The target is a DUF3850 domain-containing protein from an unclassified Methylomonas.

Target sequence: MIHHLKTYPAFFEATARHEKLFEIRNNRDRGFQRGDTVILHECDQISGIATGREIMAKITYVLNFAQKSDYVVFGMSIIDPTFDL

Starting binder sequence: DEKDKKNAKIFRMFFMQVKRIFLKLIEEAKRLRKKKRKGKGSKKEIEEQIERVQEQLEATKEQLEEFIDLIGDDDPEIKKQFEEAMKALKKFEQ

The predicted pose of the binder on its target:
Amino acid sequence: MIHHLKTYPAFFEATARHEKLFEIRNNRDRGFQRGDTVILHECDQISGIATGREIMAKITYVLNFAQKSDYVVFGMSIIDPTFDL
Amino acid sequence: DEKDKKNAKIFRMFFMQVKRIFLKLIEEAKRLRKKKRKGKGSKKEIEEQIERVQEQLEATKEQLEEFIDLIGDDDPEIKKQFEEAMKALKKFEQ
């Protein structure tokens, strides 16, 4: 499954540098699972406008929390286009 | 149990990744304040950069708070690390 997510610039940059390889997201209507693809879209925090930069990643690990049953924390790895080919 | 211990270790690793981003943003904010005081470069451009860093600091702080909401009371180390991060922010804002 492919998920499209908005990401603030500081988090987007950290993910691009492999310094932040996880997300905390509401999972009510998404069904995030290990092996799913996520596309992170960098969006300006004030305007909400997409900057045009994107990161494609694969979910590698999913954690569920009982205190916030609608939320998950998932780990991810950035997809290398040459690896995918 | 063992699954809970493994999950806590992974969660601490994620928290530290966000804390590192947060502290880097504080250092960038300090650099920009110094640049503004010295009057080097365009004042308007420096003020816009400061605003962007402050917005990113707030977003990062909110994510650290979300970690605390999720497991902070159950993990004294994460609570300690969060308190250290907030102390650094408070010192910077003074």

Every structure and outcome described here comes from computation, not from experiment.

Is the interaction with the target likely to be reinforced by F to I at binder position 67? Yes, it is predicted to be greatly reinforced. The starting design has no reliable placement on the target, whereas the variant docks with I67, in its second helix, against the target's F22 and I24. These are hydrophobic strand residues, natural partners for isoleucine, though without an earlier pose it is unclear why phenylalanine fares worse. This variant becomes the reference, the best design so far, on which each trial builds until another surpasses it.

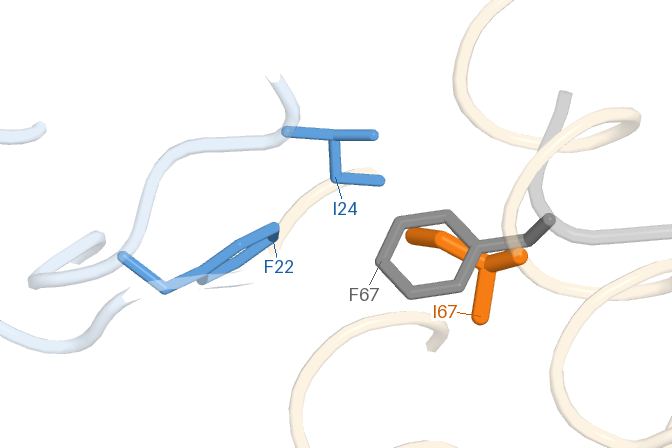
F to I at position 67 beside the target's F22 and I24, with the old side chain gray, the new one orange and target residues blue. Each close-up shows one of several predicted models, with close polar atoms joined by dashes; only those that persist from model to model count as bonds in the text.

Do Q to E at position 17 and D to G at position 69 improve recognition of the target? No, predicted recognition worsens sharply, and no dependable pose remains. In the reference, Q17 in the first helix grazes the target's loop from E19 to L21 and the adjoining F22, while D69 forms a salt bridge with the target's K68. Glutamate may be repelled by E19, and glycine gives up the bridge and tends to loosen a helix. Either could be responsible, and neither is kept.

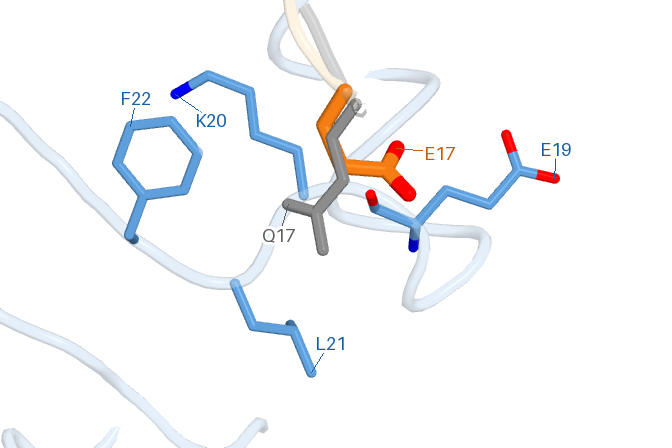
Q to E at position 17, laid onto the earlier design's pose, with the target's E19, K20, L21 and F22.

What do L to F at position 25, E to L at position 51 and T to M at position 60 do to binding? They impair it severely in the prediction, leaving the binder without a clear placement. The original L25, E51 and T60 rest against the target's A10, I46 and F11, respectively. All three replacements are hydrophobic, like those partners, so shape or bulk may be the difficulty. The reference stands.

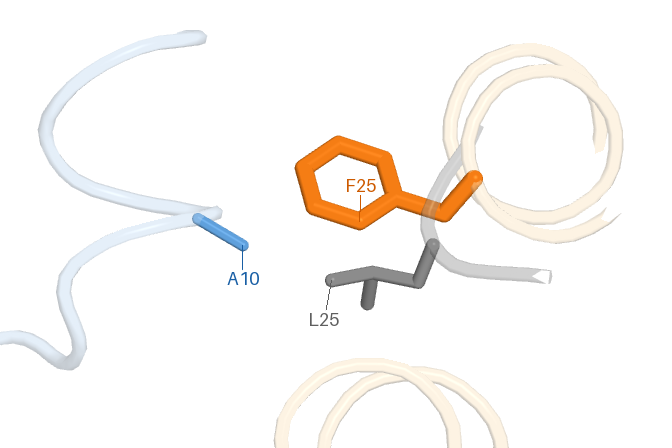
L to F at position 25, with the target's A10.

How is the thermodynamic favourability of binding affected by F to G at position 14, R to K at position 20 and E to V at position 51? It is predicted to fall steeply, and the pose becomes uncertain. The binder's F14, in the first helix, lies against the target's F22, Y61 and V73, a hydrophobic patch on its strands. Glycine removes that ring altogether, which makes it the likeliest cause. However, R20, which only brushes the target's E19, and E51, beside the target's I46, change too. All three replacements are dropped.

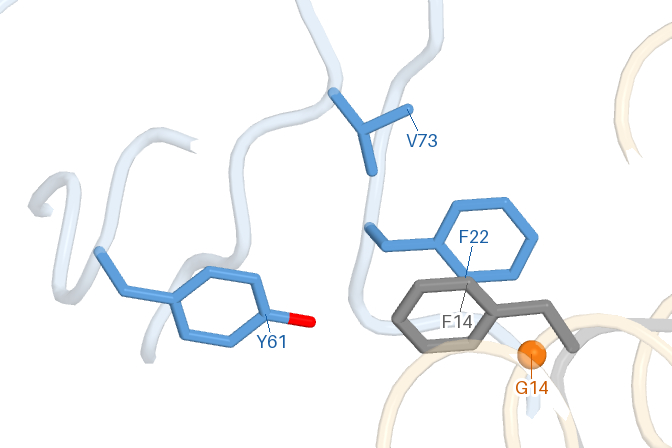
F to G at position 14, with the target's F22, Y61 and V73.

Are E to Q at position 55 and Q to V at position 63 likely to strengthen the interaction? No, they are expected to undermine it badly, and the model cannot settle on a pose. In the second helix, E55 leans on the target's Q45, and Q63 reaches the target's F11 and I24. Valine is shorter than glutamine and less comfortable in a helix, so it may fail to span the gap, although its effect is not tested separately. The reference is unchanged.

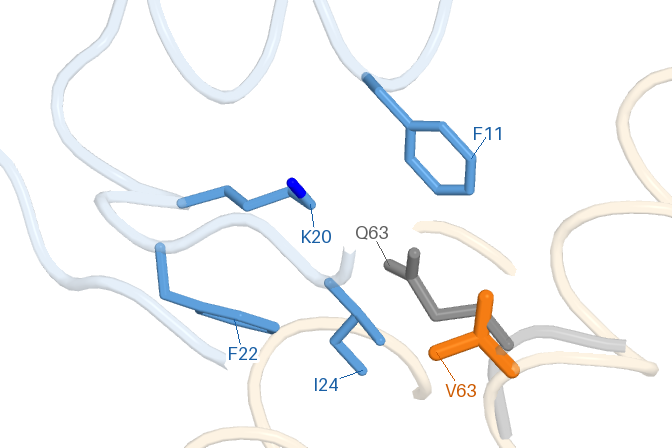
Q to V at position 63, with the target's F11, K20, F22 and I24.

Do I to V at position 21, K to E at position 34 and I to G at position 71 confer better recognition? No, predicted recognition worsens. I21, in the first helix, touches the target's A10, F11, A14 and K20, but the shorter valine retains only A10 and F11. Positions 34 and 71 make no lasting contact before or after. Thinner packing at 21 is a plausible cause, though the binder's F11 and L70 also lose the target's L63 and F65. The variant is set aside.

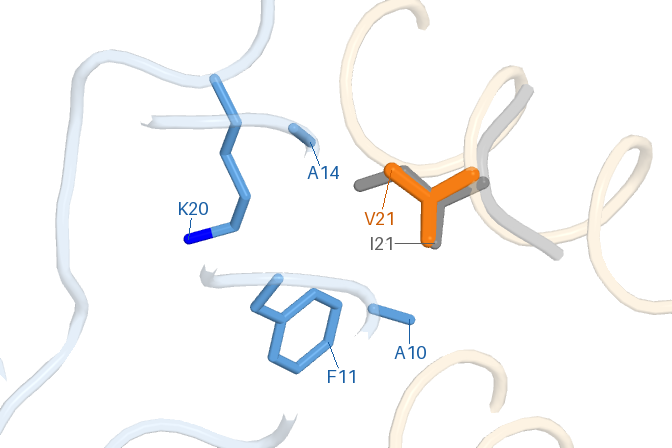
I to V at position 21, with the target's A10, F11, A14 and K20.

What does F to I at position 14, by itself, do to binding? It impairs predicted binding severely, and no trustworthy pose survives. Isoleucine is still hydrophobic, so that property alone seems insufficient here. The broad, flat ring of phenylalanine probably covers the target's F22, Y61 and V73 in a way that a branched chain cannot. F14 stays.

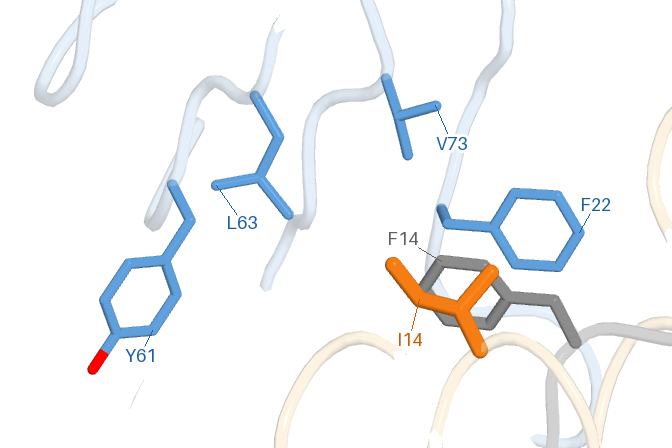
F to I at position 14, with the target's F22, Y61, L63 and V73.

How does the favourability of binding respond to V to D at position 18 and E to L at position 55? It goes up in the prediction. V18, in the first helix, sits against the target's F22, and aspartate keeps that contact while adding a salt bridge to the target's K20. L55 rests on the target's Q45, as glutamate did, and the binder's N7 and I10 gain contact with the target's L63. The new charge pair is an appealing explanation, but the credit cannot be divided. Both replacements enter the new reference.

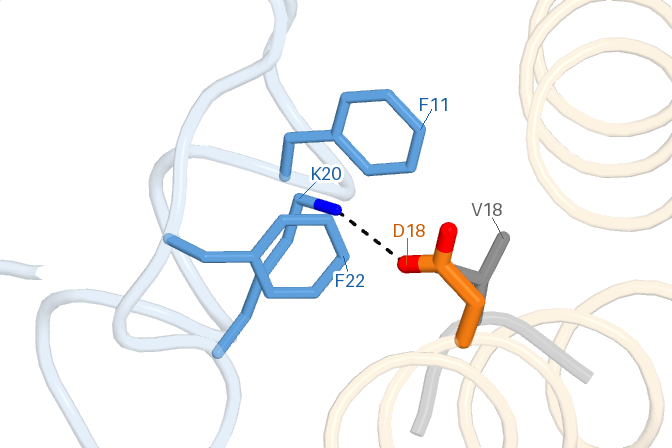
V to D at position 18, with the target's F11, K20 and F22.

Is the interaction likely to be reinforced by K to Q at position 3 and L to Y at position 25? No, it is likely to be greatly undermined. Position 3 has no stable contact in either form, and tyrosine meets the target's A10 just as leucine does. Elsewhere the binder's first helix loses its hold on the target's L63, E19 and F11 while its second helix gains contacts, suggesting that the binder shifts. Neither replacement is carried forward.

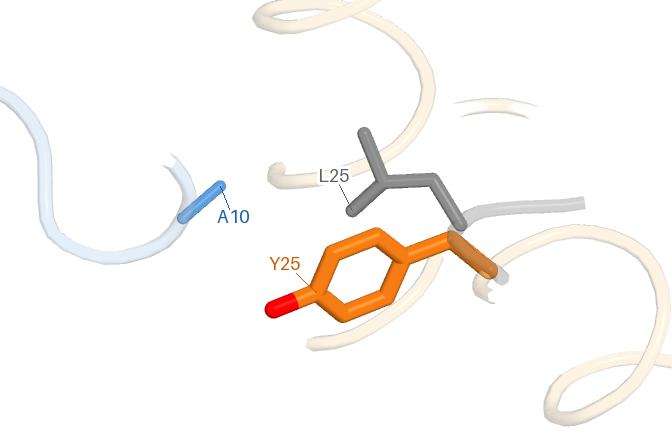
L to Y at position 25, with the target's A10.

Do R to E at position 52 and E to I at position 66 improve recognition? No, modelled recognition becomes much worse. R52, in the second helix, forms a salt bridge with the target's D44, and glutamate puts a negative charge beside that same acid, though it still touches I46. At 66, isoleucine reaches the target's I24 but gives up F65 and a salt bridge with K68. Turning attraction into repulsion at 52 is the most obvious suspect. The reference holds.

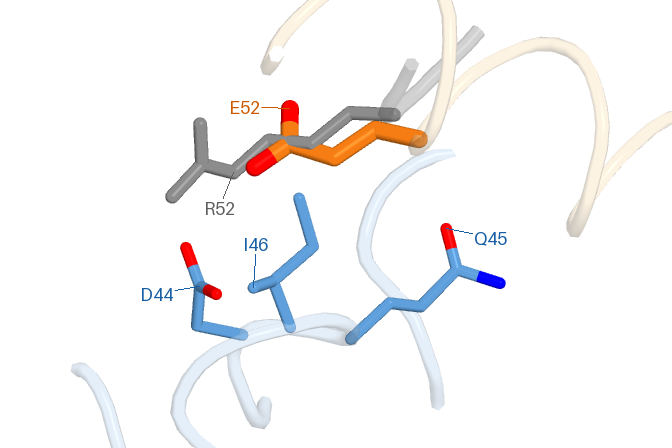
R to E at position 52, with the target's D44, Q45 and I46.

And binding with Q to F at position 17, R to H at position 52 and Q to W at position 63? It is predicted to be heavily impaired, with no convincing placement. In this reference, Q17 hydrogen-bonds to the backbone of the target's L21, R52 pairs with its D44, and Q63 hydrogen-bonds to its K20. Three flexible polar side chains become rigid rings, which probably cannot reproduce those bonds. None is retained.

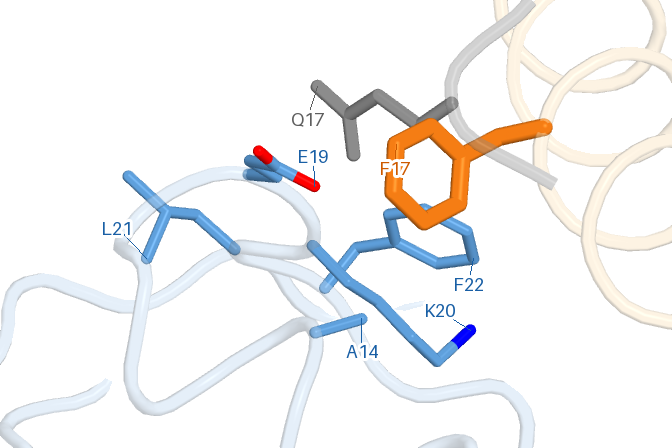
Q to F at position 17, with the target's A14, E19, K20, L21 and F22.

How is the favourability of binding affected by K to G at position 24, R to Q at position 52 and Q to N at position 56? It is computed to go down. Glycine loses K24's salt bridge with the target's E19, though it also ends an unfavourable approach to the target's R17. Q52 merely skims the target's Q45 instead of pairing with D44. N56 still touches the target's A10 but no longer bonds to its backbone. These lost polar links plausibly add up, and the reference remains.

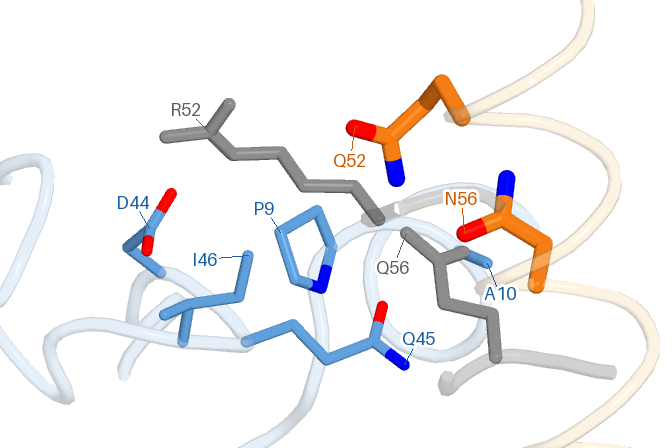
Q to N at position 56 and R to Q at position 52, with the target's P9, A10, D44, Q45 and I46.

Are F to M at position 14 and Q to H at position 17 likely to reinforce the interaction? No, a large weakening is predicted. Methionine keeps the target's F22 and V73 but trades Y61 for I24. Histidine bonds to the backbone of the target's E19 instead of L21 and loses glutamine's packing along that loop. The result fits a preference for a ring at 14, though histidine may share the blame. Both are discarded.

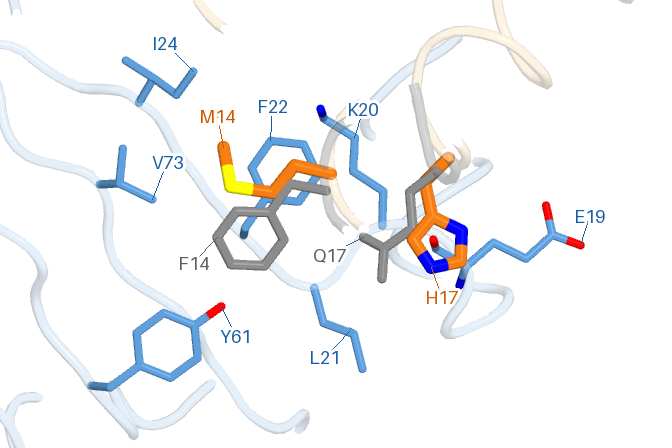
F to M at position 14 and Q to H at position 17, with the target's E19, K20, L21, F22, I24, Y61 and V73.

Do F to I at position 14 and Q to R at position 56 confer improved recognition? No, predicted recognition deteriorates greatly, and the pose is again unresolved. The binder gives up its ring on the target's F22, Y61 and V73, along with the glutamine that bonds to the backbone of A10. Isoleucine at 14 was already damaging alone, so this trial shows little about arginine except that it brings no rescue. The reference is kept.

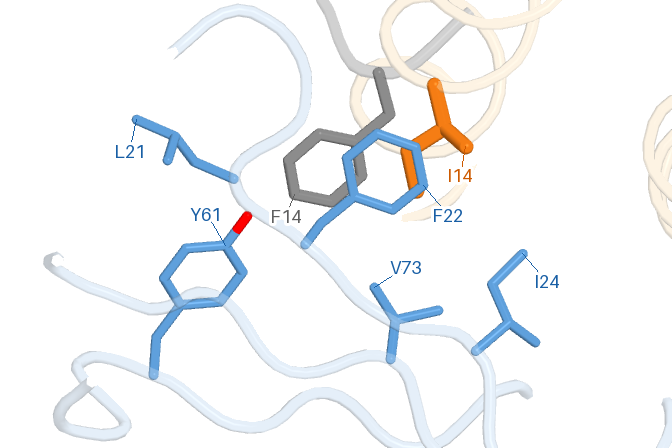
F to I at position 14, with the target's L21, F22, I24, Y61 and V73.

What does L to Y at position 25, on its own, do to binding? It impairs it severely, according to the model. Tyrosine still touches the target's A10, while the binder's I21 loses the target's F11, and its E51 and R52 lose I46. These contacts do not fully explain so large a drop. Since both designs with an aromatic residue here and other replacements also fared badly, a ring may be too bulky beside A10. L25 stays.

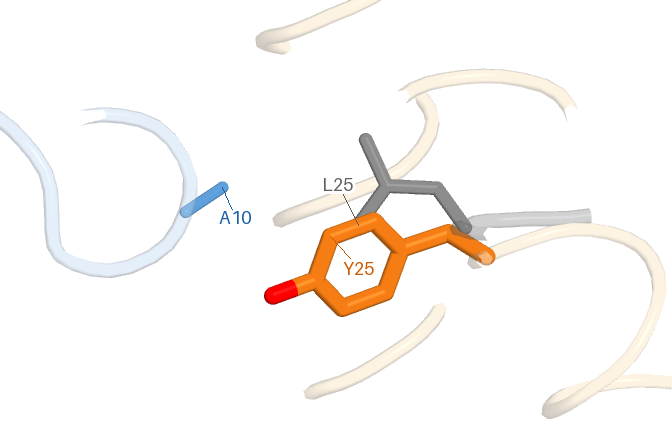
L to Y at position 25, with the target's A10.

How do K to R at position 24 and I to F at position 67 affect the favourability of binding? It is predicted to be essentially unaffected. Arginine preserves the salt bridge with the target's E19, and phenylalanine touches the target's F22 and I24, where isoleucine in this reference touches only F22. This undoes the first replacement at no evident cost, so the benefit of I67 seems to depend on the rest of the sequence. With nothing gained, the reference keeps K24 and I67.

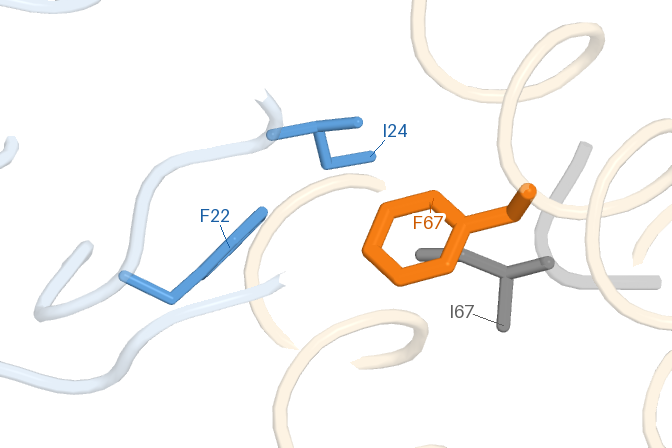
I to F at position 67, with the target's F22 and I24.

Is the interaction likely to be reinforced by N to D at position 7, E to L at position 66 and I to G at position 71? Yes, it is predicted to be reinforced. N7, in the first helix, only rests on the target's L63, whereas aspartate also hydrogen-bonds to Y61 and the backbone of N64. L66 exchanges contact with the target's F65 and a salt bridge with K68 for hydrophobic packing on I24 and Y71. Position 71, in a binder loop, still makes no lasting contact. The new bonds and packing may both help, but no replacement is isolated. All three are kept.

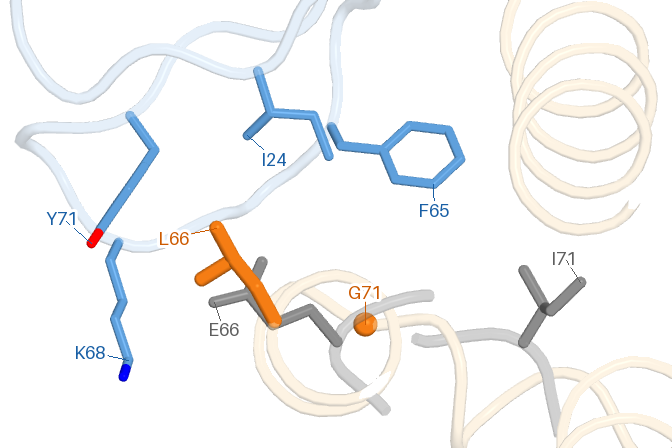
E to L at position 66 and I to G at position 71, with the target's I24, F65, K68 and Y71.

This design is the best overall, with a confidently modelled interface and far better predicted binding than the start. It carries D7, D18, L55, L66, I67 and G71.

Final binder sequence: DEKDKKDAKIFRMFFMQDKRIFLKLIEEAKRLRKKKRKGKGSKKEIEEQIERVQLQLEATKEQLELIIDLGGDDDPEIKKQFEEAMKALKKFEQ

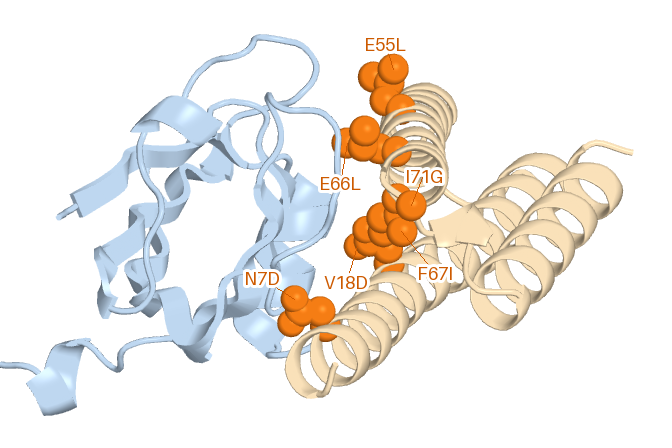
The whole final complex, with the target pale blue, the binder pale orange and side chains that differ from the start as orange spheres.

The predictions favor a binder that covers the target's hydrophobic strands with two helices. The clearest preference is for phenylalanine at binder position 14, which in the final design lies on the target's F22, L63, V73, F74 and G75. Around it, the binder's I10 and F11 cover the target's Y61, L63 and F65, while L66, I67 and L70 cover I24 and Y71. Position 67 can accept either isoleucine or phenylalanine, depending on context. Aliphatic side chains, I21 and L25, suit the positions near the target's helix from A10 to A14.

The favored designs surround this core with matched polar groups, although the evidence comes from combined replacements. They have an acid at binder position 18 for the target's K20, and positive charges at 24 and 52 for its E19 and D44. Aspartate at 7 and glutamines at 17 and 63 supply hydrogen bonds, and glutamine at 56 meets the target's A10. The predictions argue most directly against replacing the ring at 14 or putting tyrosine at 25, and more tentatively against an acid facing D44, a shorter side chain at 21, or rings in place of the hydrogen-bonding glutamines.